The target was a glyoxylase-like metal-dependent hydrolase (beta-lactamase superfamily II) from Fibrobacteraceae, possibly a single domain of the full protein.

Target sequence: MKIQGFVCNPFQENAYLVYDEANGEALLIDPGFYNEDEFLKADCFVKKNGLTVRRVLNTHLHLDHCMGNGWVLRKWNLEAEASENDLFLIQHADHQAQMFSLALEETLPLPKSFLKEGDLILVGNIQLKVIEVPGHSRGGLAFYEERENILFVGDTLFRGSYGRTDLPGGDTEKLFDSIRQKLLVLPDDTLVLCGHGPATTIGDEKLQFGLQS

The binder was a 126-residue nanobody (VHH), starting as: AVQLQASGGGFVQPGGSLRLSCAASGFTSSSYAMGWFRQAPGKEREFVSAILRNDIMTYYADSVKGRFTISRDNSKNTVYLQMNSLRAEDTATYYCARDKYPYGPGGENPDEYDVWGQGTQVTVSS

This is the structural model for those sequences.
Amino acid sequence: MKIQGFVCNPFQENAYLVYDEANGEALLIDPGFYNEDEFLKADCFVKKNGLTVRRVLNTHLHLDHCMGNGWVLRKWNLEAEASENDLFLIQHADHQAQMFSLALEETLPLPKSFLKEGDLILVGNIQLKVIEVPGHSRGGLAFYEERENILFVGDTLFRGSYGRTDLPGGDTEKLFDSIRQKLLVLPDDTLVLCGHGPATTIGDEKLQFGLQS
Amino acid sequence: AVQLQASGGGFVQPGGSLRLSCAASGFTSSSYAMGWFRQAPGKEREFVSAILRNDIMTYYADSVKGRFTISRDNSKNTVYLQMNSLRAEDTATYYCARDKYPYGPGGENPDEYDVWGQGTQVTVSS
């Protein structure tokens, strides 16, 4: 399994292409493509490496993580999958664009397939377990690849920090419950790939929250 | 003893290419995130590139993205930095380093690395 990151939009959002180098099967997490040039960087990587994207996932439906959902639908014929609990965010993408001063030139496609706690996402030999992590948004999701011990955490956890909870649907107590009960229970050597900024490990973030790793 | 030996530096004209090598001994490099850093005279050491355990992911500083490629040969226990389209601002001493932890994230902060190689000089001049 290999991972290619793409830094997208003015918020420096991390999109992740996760692929099986043995069979070329791939999935894409949080396509935050701001414009065609950002989409084309990912599309060129896919073509150059002989990859086929099979699924597109959103950790949550804040605009900077999903504004590329239209590009992947039009160009790859793929509908993004997300939590139903975040539908209200993408339904009001124009309001998000105004709030964050982002240019949004299209109506974004709504997810039609929904992910829940314990669901398994299978693409080639890649297996992601869905973990519900509400707090930054109502429908926040993390995706856990157990065999390689890798966690795609969206905006719930960052290196030395955690997601804001002052946006619509945010809840500080739920965020801390999600981090402590769902994420910090994973192995210390779990590689954490964040929605923004650098990677971290569960062990390092335990130390930040006053837990031993 | 855990050691890193960087080599492959030299003089090159702008637009040229070099390949740096970082030979690891005393540990299995594929179990660690390995990084390349550089330091110009009078400046702080800056991040260049990292390769994570089992080559799961690579990443690059913005200033080198698209021009430099990090790789690893597990049979030789060696990490490489292929540097293409070299520029005068790439002139620096290049250091390879190992993340403190076998599962570490390969961060941009030099303080997250516990084993450093000797530097190898890269000079790009017209």

The site combined strands and loops. The nanobody's CDR2 loop lay against the target's N-terminal strand, around Lys2 and Ile3, and reached Glu148 and a largely hydrophobic patch of Tyr16, Ile150, Leu191 and Leu193. Its CDR3 loop met the target's loop residues Arg159, Asp189 and Ala199 to Thr201. All structures here were computed, and every effect on binding came from a calculation rather than an experiment.

## Variant 1: E112D

E112D appeared inconsequential for predicted binding. The binder's Glu112, in CDR3, formed a salt bridge with target Arg159, and the shorter aspartate kept it. Either acidic side chain could apparently reach the arginine. The starting design remained the current lead.

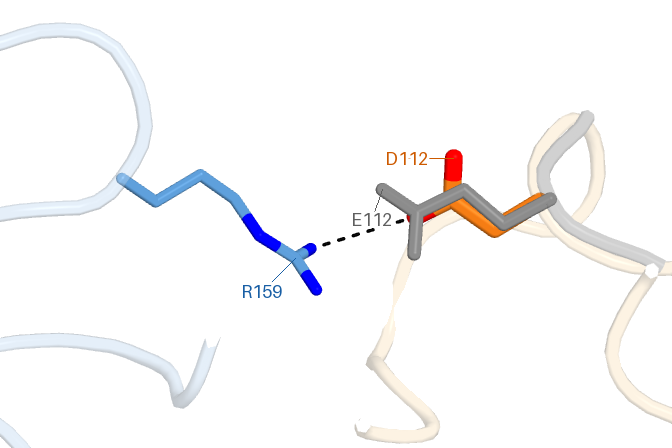
E112D beside target Arg159, with the old side chain in gray, the new one in orange and target residues in blue. Throughout, dashed lines are the polar contacts of just the one model drawn; the text follows the consensus of the predictions, so the two can differ.

## Variant 2: R53L/M57I/Y103N

R53L/M57I/Y103N against the target: strongly unfavorable, by prediction. In the lead's CDR2, Arg53 made a salt bridge and a hydrogen bond to target Glu148, while Met57 rested against target Ile3, Tyr16 and Leu193. In CDR3, Tyr103 leaned on target Asp189. The variant could not be placed reliably, so the loss could not be assigned to any one swap, and all were dropped.

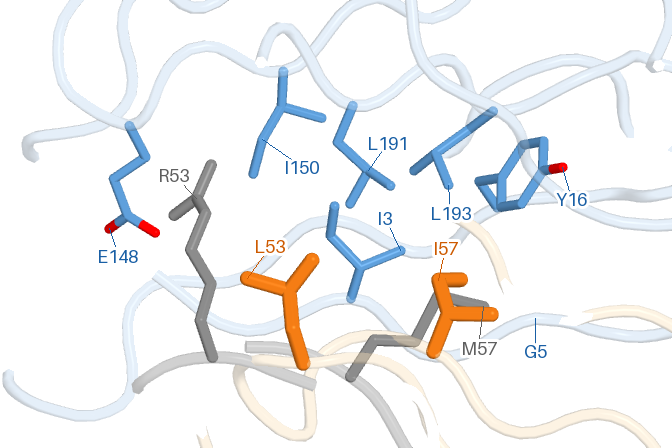
M57I and R53L with target Ile3, Tyr16, Glu148 and Leu193.

## Variant 3: N54I/Y103F/P105V

In the N54I/Y103F/P105V variant, modelled binding was far weaker than in the current lead. The binder's Asn54, in CDR2, had only grazed target Lys2, whereas Tyr103 had met Asp189 and CDR3's Pro105 had sat against Ala199, Thr200 and Thr201. The swaps removed an amide, a hydroxyl and proline's backbone constraint together. No dependable arrangement emerged to show which mattered.

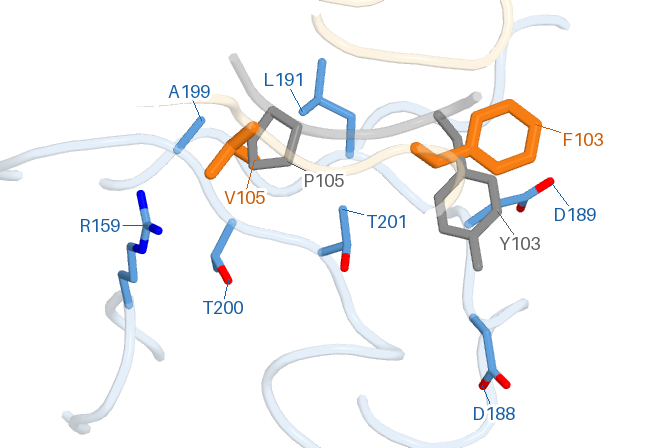
P105V and Y103F near target Asp189, Ala199, Thr200 and Thr201.

## Variant 4: M57L

M57L was best thought of as a large downgrade to predicted binding. The binder's Met57 had fitted among target Ile3, Tyr16 and Leu193, and with leucine the complex had no trustworthy geometry. Both side chains are hydrophobic, so shape probably mattered: branched leucine may have lacked the reach and flexibility of methionine. Met57 stayed.

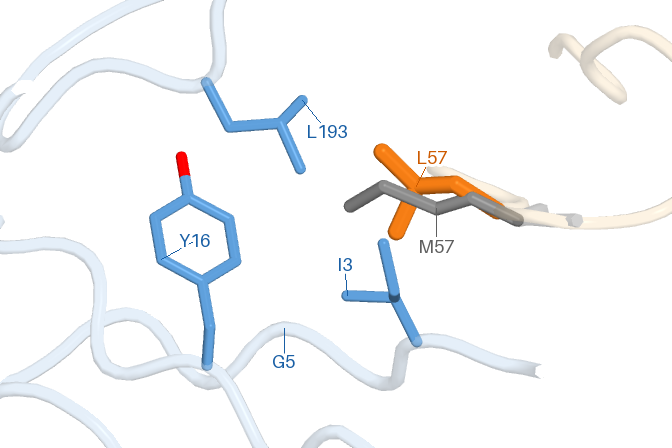
M57L among target Ile3, Gly5, Tyr16 and Leu193.

## Variant 5: Y103H

Y103H appeared beneficial to computed binding. The binder's Tyr103 had rested on target Asp189, and histidine did the same. A smaller polar ring might have suited that acidic neighbor, but the contacts did not explain the gain. This variant became the current lead, carrying His103 forward.

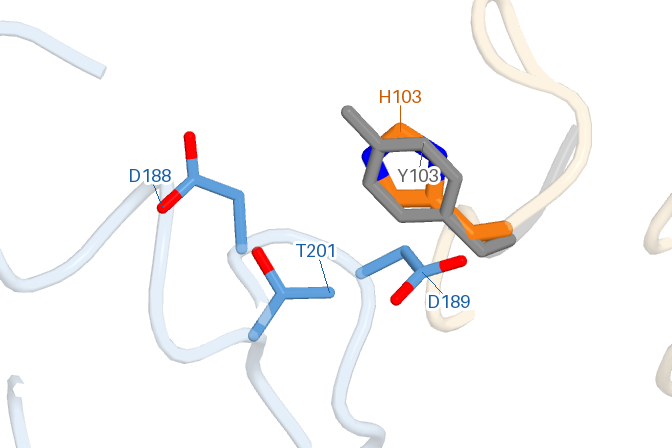
Y103H with target Asp188, Asp189 and Thr201.

## Variant 6: R53L/D55T/P105Y

The prediction for R53L/D55T/P105Y with this target: strongly unfavorable. In the lead, Arg53 engaged target Glu148, Asp55 in CDR2 made a backbone hydrogen bond to target Lys2, and Pro105 touched target Ala199 and Thr200. The variant found no convincing placement. Lost charges or the bulky tyrosine could have been responsible, and none of the swaps was kept.

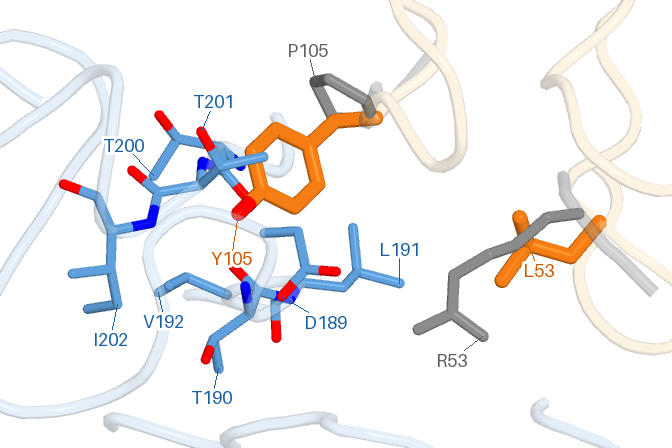
P105Y and R53L, laid onto the earlier design's pose, with target Asp189, Leu191, Thr200 and Thr201.

## Variant 7: N54M

In the N54M variant, the predicted hold on the target was much weaker than in the current lead. The binder's Asn54 had only brushed target Lys2. Methionine made no lasting contact, and the nanobody shifted on the target. Asparagine often supports tight turns, so its role may have been to shape CDR2, and it was retained.

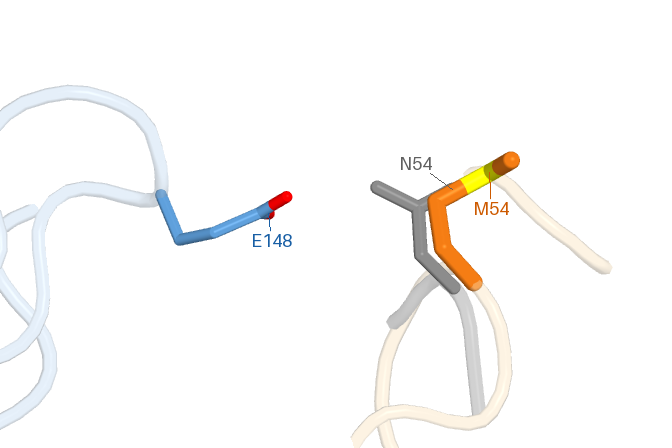
N54M shown with target Glu148.

## Variant 8: R53Y/D55E/I56Y

R53Y/D55E/I56Y amounted to a severe downgrade in modelled binding. The lead's Ile56, in CDR2, nestled among target Met1, Ile3, Glu148 and Ile150, and its backbone hydrogen-bonded to that of Ile3. Nearby, binder Arg53 and Asp55 held target Glu148 and Lys2. The new aromatic rings may have crowded this stretch, but the variant's position was too uncertain to tell.

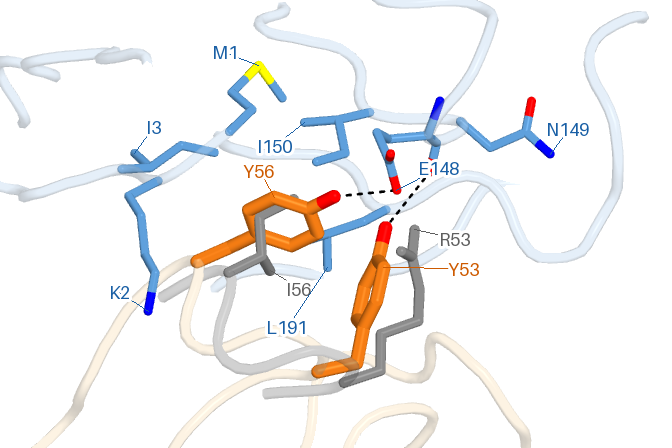
I56Y and R53Y around target Met1, Ile3, Glu148 and Ile150.

## Variant 9: R53S

R53S appeared highly detrimental to predicted binding. The binder's Arg53 had paired with the charge of target Glu148 and hydrogen-bonded to its backbone. With serine, no reliable complex was obtained. This lone swap suggested that arginine's reach, charge or hydrogen bonding helped anchor CDR2, in keeping with the earlier variants that replaced it.

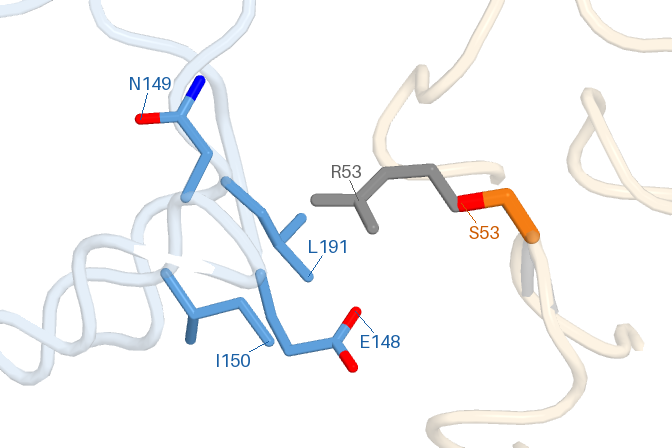
R53S near target Glu148, Asn149, Ile150 and Leu191.

## Variant 10: D55G/I56F/P105W

D55G/I56F/P105W against the target: computed to be very unfavorable. The lead's Asp55 and Ile56 had lined the target's N-terminal strand, and its Pro105 had met target Ala199 and Thr200. The variant had no well-defined binding position. Glycine could have loosened CDR2, or the large rings could have fitted poorly, but these effects were not separable.

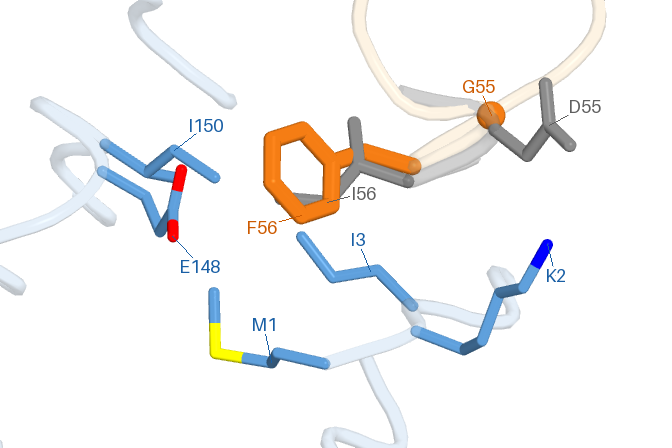
I56F and D55G with target Met1, Lys2, Ile3, Glu148 and Ile150.

## Variant 11: M57Y

In the M57Y variant, binding was predicted to be weaker than in the current lead. Tyrosine lay against the same target residues as methionine had, Ile3, Tyr16 and Leu193, and cost less than leucine did earlier. A side chain with enough reach could apparently occupy the patch, though a rigid ring probably fitted less well than a flexible chain. Met57 stayed.

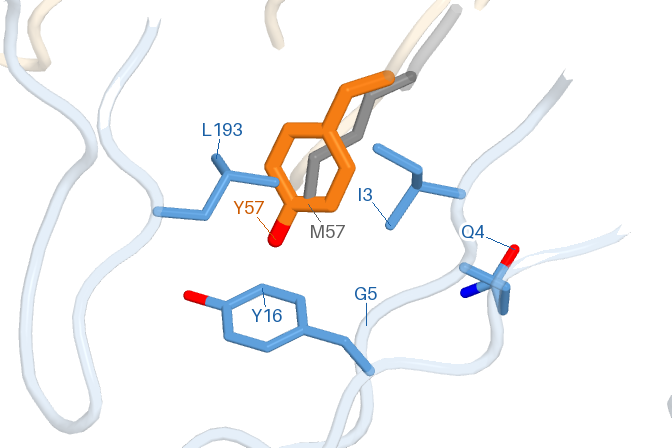
M57Y beside target Ile3, Tyr16 and Leu193.

## Variant 12: N54Q/I56V/T58S

N54Q/I56V/T58S counted as a major downgrade to expected binding. Within CDR2, Gln54 skimmed target Lys2 as asparagine had, and Ser58 lost threonine's faint touch on target Ile3. Val56 kept the backbone hydrogen bond and the packing with target Ile3 and Ile150, but no longer reached Met1 or Glu148. Binder Arg53 also lost its salt bridge to Glu148. Thinner packing was a plausible cause, although no swap was isolated.

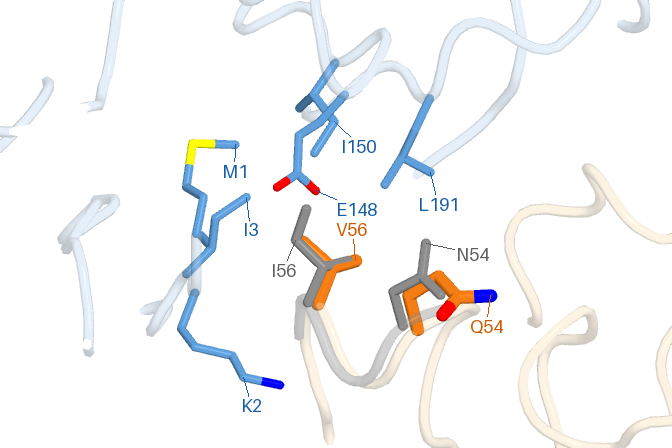
I56V and N54Q with target Met1, Lys2, Ile3, Glu148 and Ile150.

## Variant 13: I56L/P105Q/E112Y

I56L/P105Q/E112Y appeared very harmful to modelled binding. The swaps changed the branching of binder Ile56 beside target Ile3, replaced the proline at target Ala199 and Thr200, and removed the charge that paired with target Arg159. With both loops altered, the nanobody could not be positioned with any certainty. The lead still carried only Y103H.

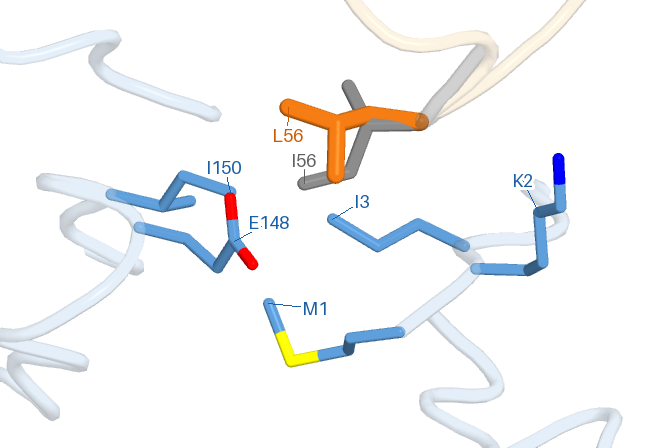
I56L, laid onto the earlier design's pose, among target Met1, Ile3, Glu148 and Ile150.

## Variant 14: Y101K

Y101K against the target: strongly favorable, by prediction. The binder's Tyr101, in CDR3, had made no persistent contact, whereas lysine formed a salt bridge with Asp204 on a target helix. Its long, positively charged side chain probably helped by reaching an acidic partner that tyrosine had left unused. The variant became the current lead, carrying Y101K/Y103H.

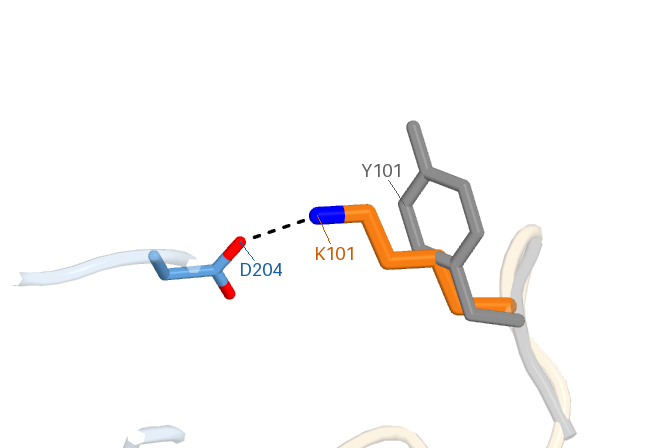
Y101K beside target Asp204.

## Variant 15: L52N

In the L52N variant, computed binding was far weaker than in the current lead. Leu52, in CDR2, had packed against target Leu191, which asparagine hardly reached. Binder Ile56 also lost contact with target Met1 and Glu148, although His103 gained packing on target Asp189. A polar amide likely suited this hydrophobic spot poorly and unsettled the neighboring loop, so Leu52 stayed.

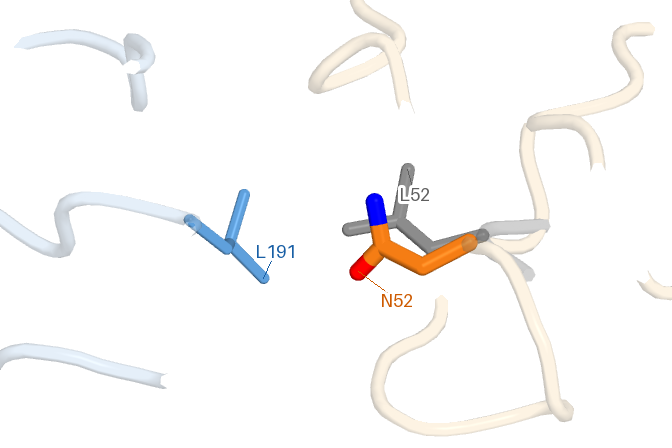
L52N next to target Leu191.

## Variant 16: P105W

P105W was best read as a large downgrade to predicted binding. In this lead, Pro105 lay against target Ala199, Thr200 and Thr201. Tryptophan kept Ala199 and Thr200 but exchanged Thr201 for Arg159. The compact proline probably fitted this surface better or held CDR3 in shape, consistent with the combined swaps that had removed it.

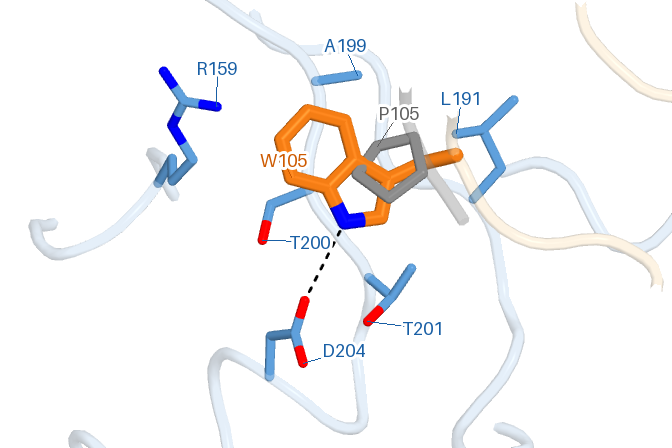
P105W with target Arg159, Ala199, Thr200 and Thr201.

## Variant 17: H103Y/N109S/E112D

H103Y/N109S/E112D appeared beneficial to modelled binding. In the lead's CDR3, His103 by now only grazed target Asp189 and Thr201, and Glu112 had no stable partner. The restored Tyr103 packed against Asp189, and Asp112 formed a salt bridge with target Arg159. Neither asparagine nor serine at binder position 109 held a target contact.

The regained contacts may explain the improvement, but no single swap could be credited. Histidine had earlier outdone tyrosine and E112D had been neutral, so these preferences may have depended on the rest of the loop, including Lys101. All the swaps were kept.

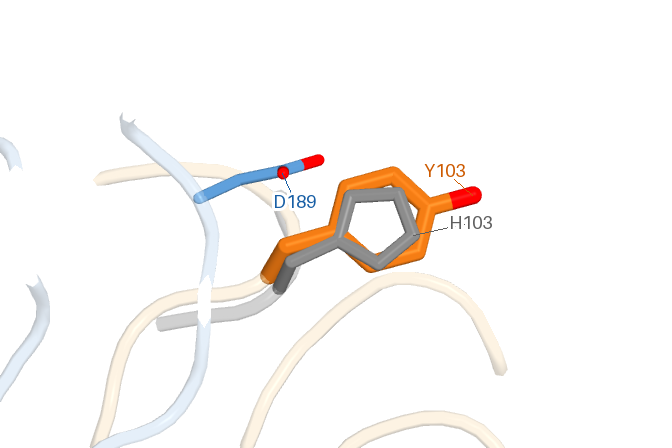
H103Y beside target Asp189.

## The resulting design

Variant 17 was the best design overall, with far better predicted binding than the start. It differed from the start by Y101K/N109S/E112D, position 103 having returned to tyrosine.

Final sequence: AVQLQASGGGFVQPGGSLRLSCAASGFTSSSYAMGWFRQAPGKEREFVSAILRNDIMTYYADSVKGRFTISRDNSKNTVYLQMNSLRAEDTATYYCARDKKPYGPGGESPDDYDVWGQGTQVTVSS

Its interface was modelled with confidence. Binder Lys101 added a hydrogen bond to target Thr201, and binder Gly106 made a backbone hydrogen bond to target Arg159. Binder Arg53 hydrogen-bonded to the backbone of target Glu148 and Asn149, without its earlier salt bridge.

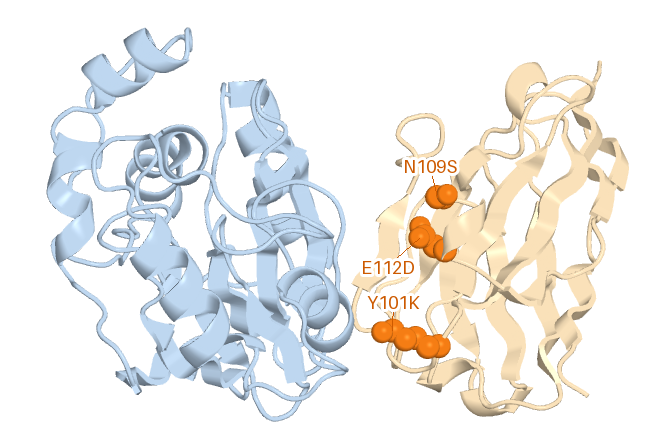
The whole final complex, with the target in pale blue, the binder in pale orange and side chains that differ from the start as orange spheres.

## What this target wants from a binder

In CDR2, the predictions favored closely fitted hydrophobic side chains: Leu52 against target Leu191, Ile56 against Met1, Ile3 and Ile150, and flexible Met57 across Ile3, Tyr16 and Leu193. Around them, they favored a long, positive Arg53 at target Glu148, asparagine at position 54, and backbone hydrogen bonds from Asp55 and Ile56 to the target's N-terminal strand. The evidence for positions 55 and 56 came only from combined swaps.

In CDR3, they favored a positive Lys101 facing target Asp204, a compact Pro105 on Ala199 to Thr201, and an acidic residue at 112 near Arg159. Position 103 accepted tyrosine or histidine against target Asp189, with the preference apparently depending on context.

The predictions argued against shortening the binder's Arg53 to serine, making Leu52 polar, replacing Asn54 with methionine, putting a branched or aromatic residue at 57, or adding bulk at 105. The largest predicted gain left those positions alone and gave a previously unengaged one a charge complementary to the nearby target surface.